Biochemist: The target is a DUF190 domain-containing protein from an unclassified Streptomyces. Its site offers backbone hydrogen-bonding groups along strands, with hydrophobic side chains close to charged ones. How does a 75-residue minibinder satisfy all three?

Target sequence: MRGYDTLAARLTVHLDASALWNHRPAYVELVHRAHRAGLVGASVFQGVAGFGAGDPKPAKGPCAVVMVDEEPRLRSFLSAVADVLGGTSAVAVLDRVRIHSPHVDE

Starting binder: GFIKVRAMAFRNKKTGDLLVSVAAIDKDGNAHEQELIVTPDGKIYFLPTDSEKRKELEELAKEYAKKLKLYLKEN

Structure prediction before any mutation:
């Protein structure tokens, strides 16, 4: 039997690409912290349009940082990046997911 | 209800479909996400969500997806 599924979590942080932390883009800092925390990975997706939190008009500029890892690691990560998110209109969503890991021969 | 809502859209350039993601915080502070696809002819297909507020979230997501589709058509 090749491959297996692992129960895991997905953390999706929705924010403006222009959001800053310490004079640098907040999404860049999120990715750096994910790397330093040893998370499996982090991906940045740029939307073609979106609504910011509380904004009645759509605009360009929203992005999402998506991380998939074990749920306890992502919950700890959320706590660890509260300073980065605290100055932003970010919304972070944690979902349960199954990761399919194909088993490769040697 | 939801007290904080963000939405964003991605376009599939081959089909013209929009993938729309709506992320929302409810009154208890819990976060929810609904993704959906809007076809060029306006059909909507909801993707699975882990949210226990699925019905309410689907209605919210349709509203935002409609607004985003219109915005992208005009811009």
């Amino acid at each position: 039997m090749r491959g297996y599924d692992t129960l895991a979590a997905r953390l999706t942080v929705h924010l403006d690409a222009s959001a800053l932390w310490n004079h640098r883009p907040a999404y860049v800092e999120l990715v750096h912290r994910a790397h330093r925390a040893g998370l499996v990975g982090a991906s940045v997706f740029q939307g073609v349009a979106g609504f910011g939190a509380g904004d009645p008009k759509p605009a360009k500029g929203p992005c999402a940082v998506v991380m998939v890892d074990e749920e306890p690691r992502l919950r700890s990560f959320l706590s660890a990046v509260a300073d980065v998110l605290g100055g932003t209109s970010a919304v972070a969503v944690l979902d349960r997911v199954r990761i399919h890991s194909p088993h490769v021969d040697e | 209800g939801f007290i904080k809502v963000r939405a964003m859209a991605f376009r599939n350039k081959k089909t013209g479909d929009l993938l729309v993601s709506v992320a929302a915080i409810d009154k208890d502070g819990n976060a929810h996400e609904q993704e959906l696809i809007v076809t060029p002819d306006g059909k909507i297909y909801f993707l699975p969500t882990d949210s226990e507020k699925r019905k309410e979230l689907e209605e919210l997501a349709k509203e935002y997806a409609k607004k985003l589709k219109l915005y992208l058509k005009e811009n």

Structural biologist: The starting binder pairs its first strand with the target's backbone at V48, A49 and F51, while its other strands and a helix add side-chain contacts. Every structure and outcome here is a prediction, with no measured affinity behind it.

Biochemist: Each step edits the incumbent, the best design so far. First is K4S. Binder K4 touches target A53, S89 and V91 and hydrogen-bonds to the A90 backbone. Is the variant predicted to be the better binder?

Structural biologist: No, predicted worse. It has no reliable placement on the target. Serine is probably too short to reach lysine's partners.

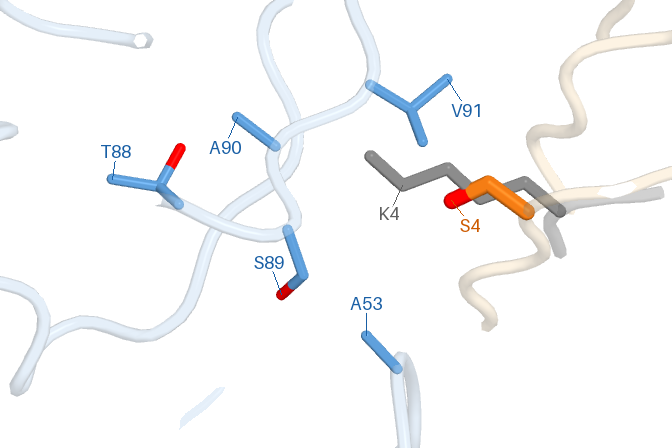
K4S beside target S89, A90 and V91, with the old side chain gray, the new one orange and target residues blue. Dashes in these pictures mark polar contacts in a single prediction; the discussion ignores those that don't recur across predictions.

Biochemist: Binder A31 rests against target V93. Tell me whether A31I affects binding.

Structural biologist: It seems to: predicted binding weakens sharply. The complex becomes uncertain, perhaps because branched isoleucine cannot fit where a methyl group sits.

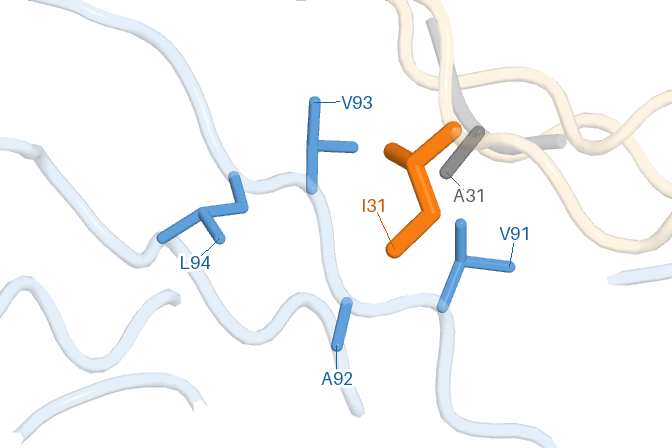
A31I laid onto the earlier design's pose, near target V93.

Biochemist: Next, A9E with I25R. Binder A9 pairs its backbone with target V48 and A49, and binder I25 touches target V91. Claim: variant and incumbent bind about equally. True or false?

Structural biologist: False; the variant is predicted to bind far worse, with no dependable pose. Both edits put charge beside nonpolar groups, which may be costly, but their effects cannot be separated.

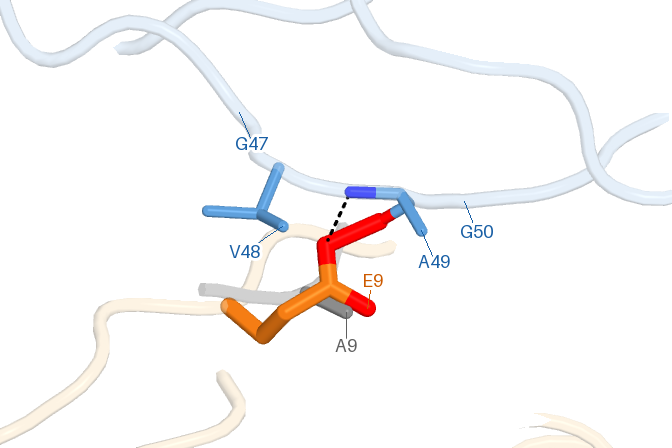
A9E near target V48 and A49.

Biochemist: Binder M8 lies against target P62, C63 and A64. Is M8Y predicted to bind better?

Structural biologist: No, much worse. No convincing complex emerges. A broad, rigid ring may not fit the space that flexible methionine occupies.

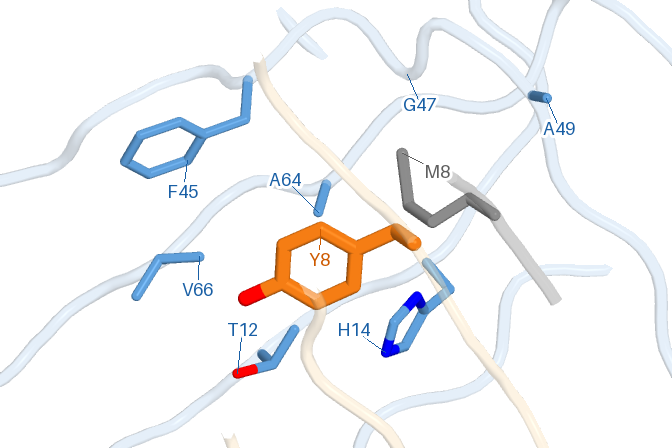
M8Y among target H14, F45 and A64.

Biochemist: Binder Y71, on the helix, touches target A49, P58 and A59. Does Y71R affect binding?

Structural biologist: Apparently: modelled binding weakens, and the placement is doubtful. Those partners are nonpolar, so they plausibly suit a ring better than a positive charge.

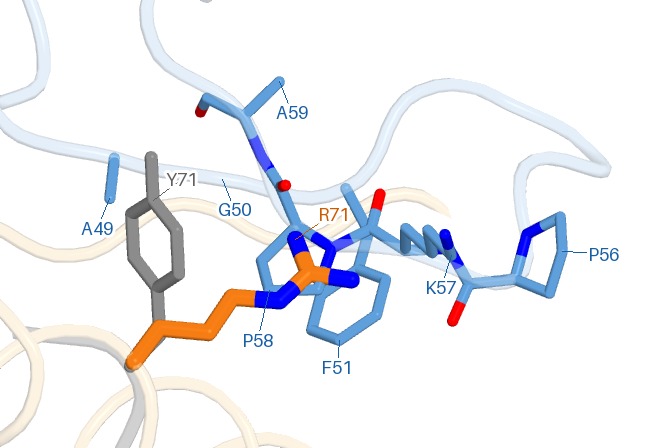
Y71R laid onto the earlier design's pose, near target A49, P58 and A59.

Biochemist: M8P replaces that same binder methionine facing target P62, C63 and A64. True or false: it binds about as well as the incumbent?

Structural biologist: False; it is expected to bind worse, and its position is unresolved. Proline lacks a backbone NH and fits strands poorly, so it could disturb the neighboring pairing.

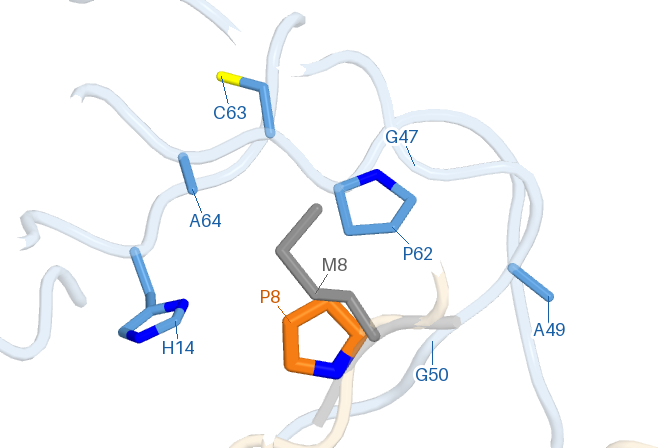
M8P near target P62, C63 and A64.

Biochemist: Now A9V, at the binder alanine whose backbone bonds to target V48 and A49. Is this predicted to be the better binder?

Structural biologist: No, far worse, without a trustworthy pose. Valine generally favors strands, so my inference is that this spot lacks room for it.

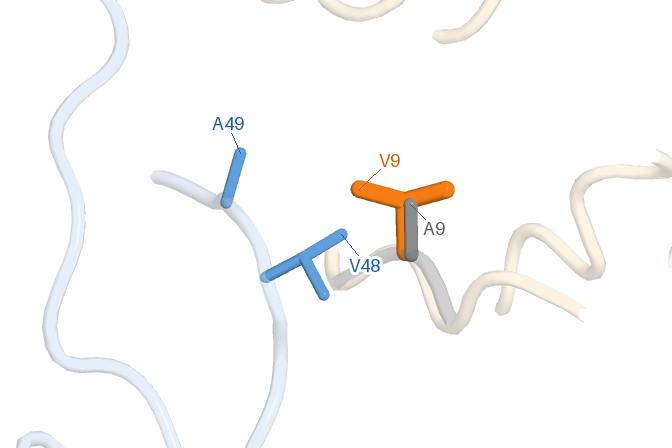
A9V beside target V48 and A49.

Biochemist: Next come E33L and D50E. Binder E33 forms a salt bridge with target R10, hydrogen-bonds to H14 and touches V93. Binder D50 forms a salt bridge with target R96. Both sit near the target's like-charged D95. Tell me whether these edits affect binding.

Structural biologist: They seem to: predicted binding improves, making this the incumbent. Binder L33 meets target T12 and V93. Binder E50 keeps the bridge to target R96, bonds to its backbone and touches D95. Binder S21 gains a hydrogen bond to target H14, while binder R6 loses one to the target's L15 backbone. Less repulsion and better packing may explain the gain, but neither edit alone earns the credit.

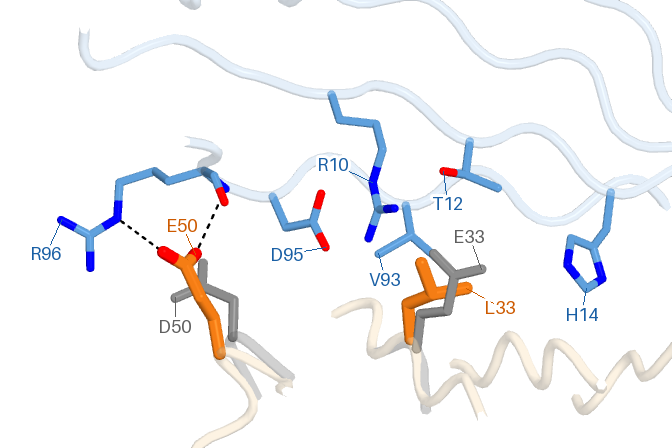
E33L and D50E with target R10, T12, V93, D95 and R96.

Biochemist: Binder R6 touches target H14, L15, G52 and V91, forms a salt bridge with D16 and hydrogen-bonds to S89. Claim: R6V and the incumbent bind about equally.

Structural biologist: False; the prediction is weaker binding. Valine reaches only target V91. Binder K4 picks up a bond to the target's S89 backbone, but this apparently cannot replace arginine's polar network.

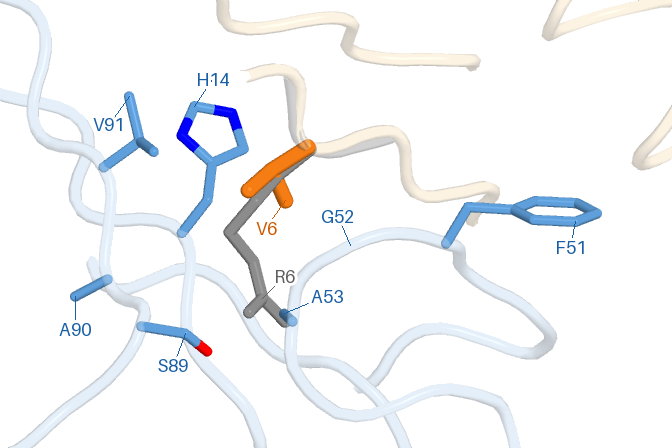
R6V near target H14, S89 and V91.

Biochemist: Consider F10V with Y71I. Binder F10 covers target F45, Q46 and G47, and binder Y71 touches target A49 and P58. Is the variant predicted to bind better?

Structural biologist: No, predicted worse. Binder V10 only grazes that strand, and binder I71 meets target F51 and P58. Losing either aromatic surface could be responsible.

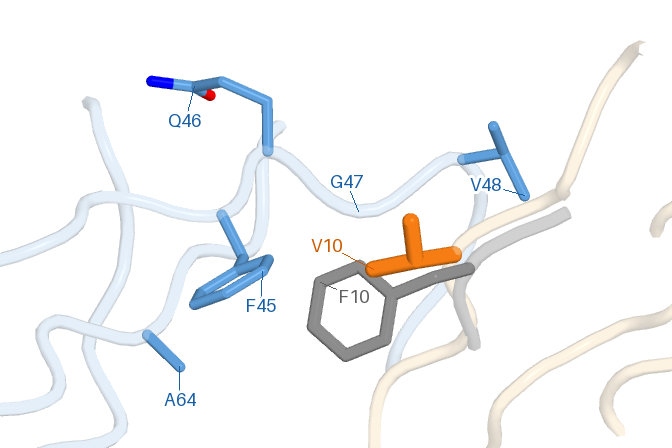
F10V beside target F45, Q46 and G47.

Biochemist: In the incumbent, binder M8 touches target H14, P62, C63 and A64. Tell me whether M8I affects binding.

Structural biologist: It seems to: computed binding improves, so I8 is carried forward. Its partners are unchanged, so contacts don't explain the gain. Isoleucine may steady the strand, without tyrosine's bulk or proline's backbone constraints.

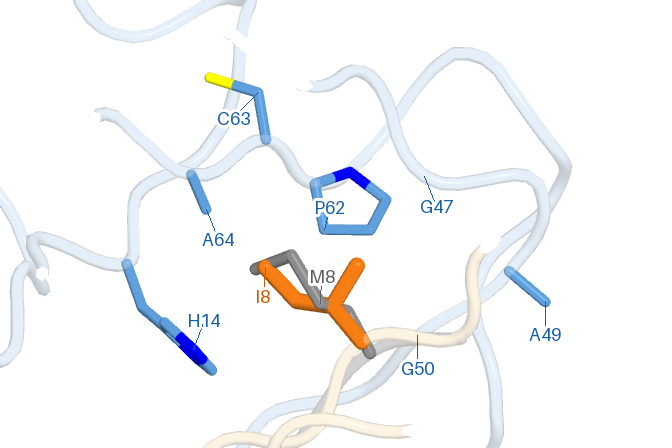
M8I near target H14, P62, C63 and A64.

Biochemist: Now R6H with Y71N. Binder R6 still has its polar links to target D16 and S89, and binder Y71 touches target A49 and P58. True or false: the variant matches the incumbent?

Structural biologist: False; it is modelled to bind much worse. Binder H6 hydrogen-bonds to target H14 and touches V91, but misses D16 and S89. Binder N71 makes no lasting contact. Both losses probably matter, in unknown proportions.

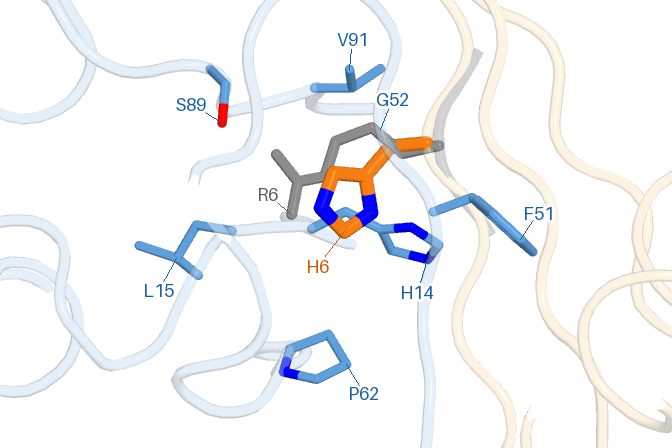
R6H near target H14, S89 and V91.

Biochemist: F10M comes with L33E. Binder F10 spans target F45 to G47, and binder L33 touches target T12 and V93. Is this the better predicted binder?

Structural biologist: No, far worse. Binder M10 retains only target F45. Binder E33 regains its links to target R10 and H14, but again sits near D95, and binder S21 loses its bond to target H14. Reduced coverage, renewed repulsion or both may be at fault.

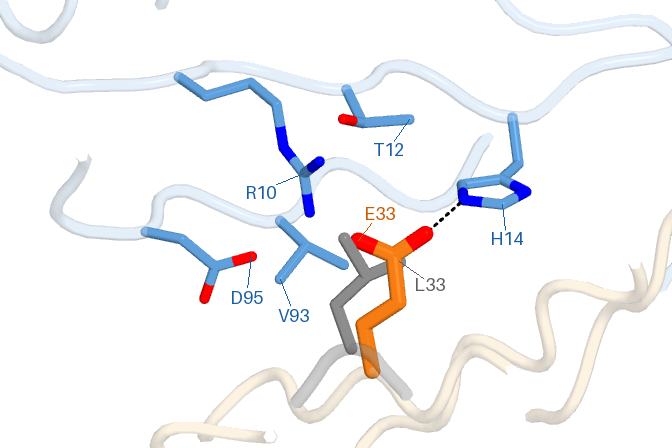
L33E among target R10, H14, V93 and D95.

Biochemist: What about A31G, at the binder alanine touching target V93? Does it affect binding?

Structural biologist: It seems to: predicted binding drops steeply, leaving the pose uncertain. Glycine removes the methyl group and may loosen the strand. Together with the isoleucine result, this suggests an alanine-sized space.

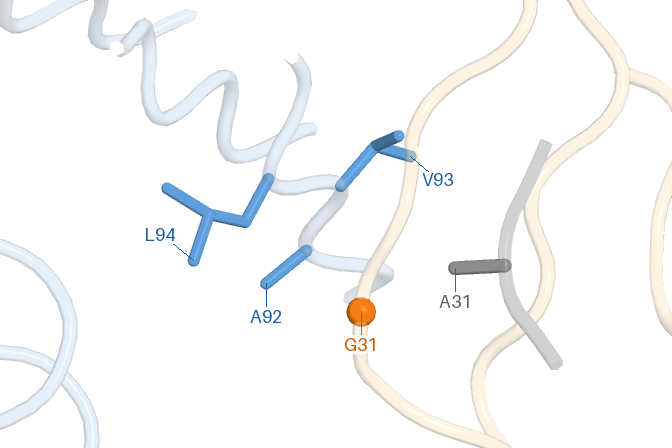
A31G laid onto the earlier design's pose, near target V93.

Biochemist: Binder S51, in a loop, has no consistent target contact. Claim: S51E and the incumbent bind about equally.

Structural biologist: False; the variant is predicted to bind better and becomes the incumbent. Binder E51 touches target D95 and R96, taking over E50's salt bridge and hydrogen bond to R96. Binder E50 now bonds to target R96 through its own backbone and reaches V97 and R98. The loop likely benefits from engaging more of this arginine-rich stretch.

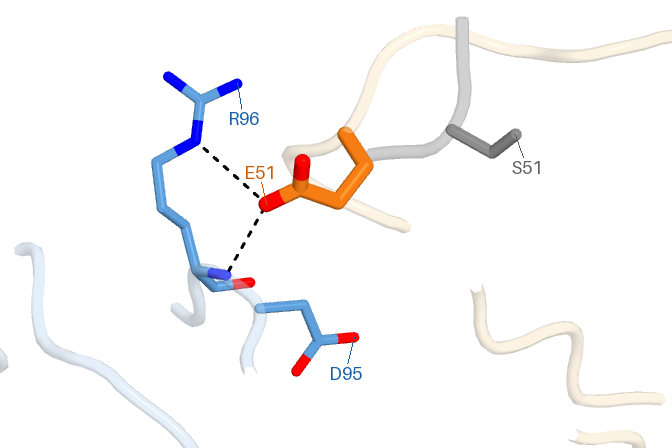
S51E near target D95 and R96, with the old binder laid onto the new pose.

Biochemist: Binder L33 sits against target T12 and V93. Is L33Y predicted to bind better?

Structural biologist: No, much worse. Tyrosine keeps both partners and adds target R10, while binder L68 gains target P58. Those contacts don't explain the decline, though the ring may be awkwardly large.

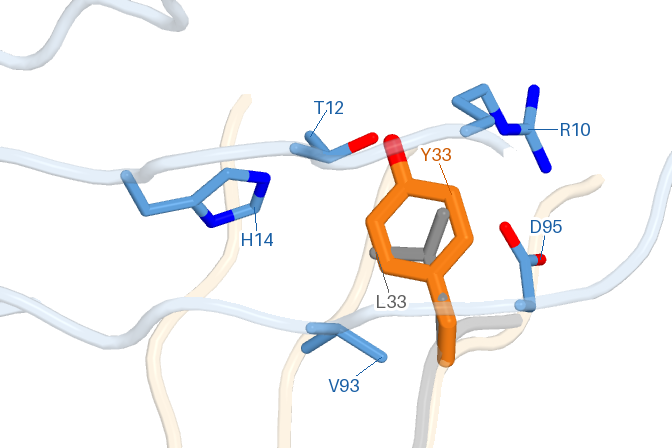
L33Y among target R10, T12 and V93.

Biochemist: Take A9V on the present incumbent, where binder A9 still pairs with target V48 and A49. Tell me whether it affects binding.

Structural biologist: It seems to: predicted binding again weakens greatly. Valine keeps the backbone bonds and adds contact with both residues, but binder E50 loses target R96 and V97. Extra bulk here may shift the whole binder.

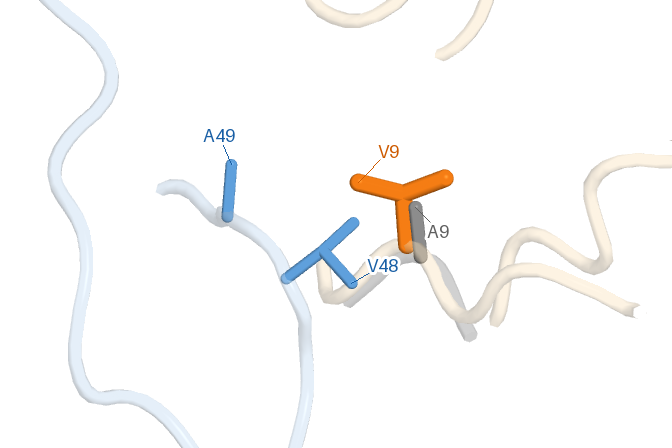
A9V against target V48 and A49.

Biochemist: Then E35R with L72R. Binder E35 forms a salt bridge with target R10, and binder L72 touches target V48 and A49. True or false: variant and incumbent bind about equally?

Structural biologist: False; the variant is expected to bind far worse and has no credible placement. One edit sets like charges together and the other puts charge on a nonpolar patch. Either could be enough.

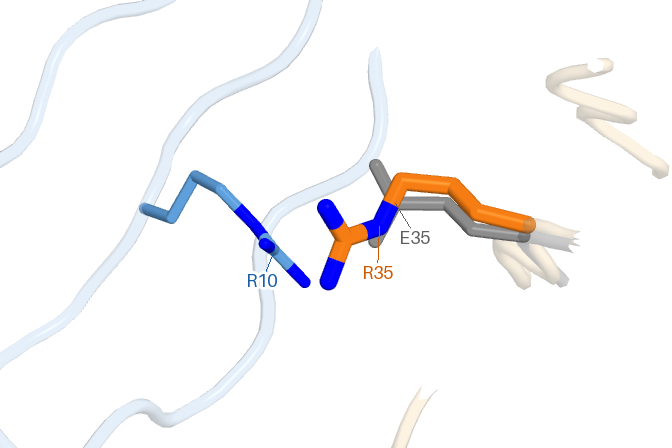
E35R near target R10.

Biochemist: Which design is best overall?

Structural biologist: The one carrying M8I, E33L, D50E and S51E. It is predicted to bind far better than the start, with a confidently modelled interface.

Final binder: GFIKVRAIAFRNKKTGDLLVSVAAIDKDGNAHLQELIVTPDGKIYFLPTEEEKRKELEELAKEYAKKLKLYLKEN

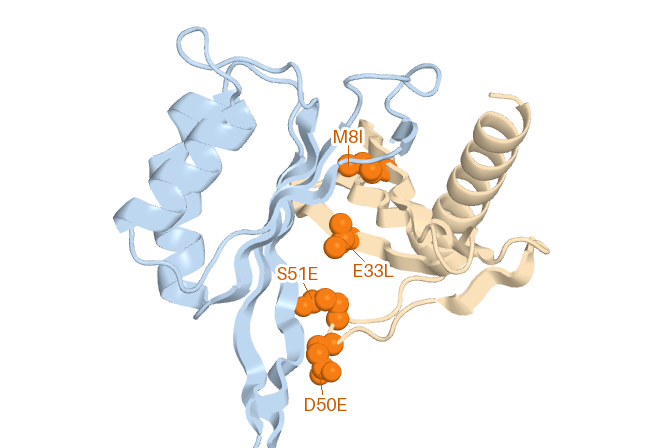
The final complex, with the target pale blue, the binder pale orange and side chains that differ from the start as orange spheres.

Biochemist: So what does this target want from a binder?

Structural biologist: The predictions favor a strand that pairs through binder A7 and A9 with target F51, V48 and A49. Alanine is preferred at binder 9 and 31, and isoleucine at binder 8, facing target H14 and P62 to A64. Binder F10 covers target F45 to G47, while the binder's helix lays Y64, L68, Y71 and L72 over target V48 to F51.

They also favor long, positive side chains at binder 4 and 6, with R6 reaching target D16 and S89. Glutamates at binder 35, 50 and 51 meet target R10, R98 and R96, respectively, and leucine at binder 33 lies against target T12 and V93. The support for F10, L33, E35, E50 and L72 rests partly or wholly on paired edits.

They disfavor extra bulk at binder 9 and 31, glycine at 31, proline at 8, tyrosine at 8 or 33, and new charges against the target's nonpolar patches. More contacts alone do not ensure better predicted binding.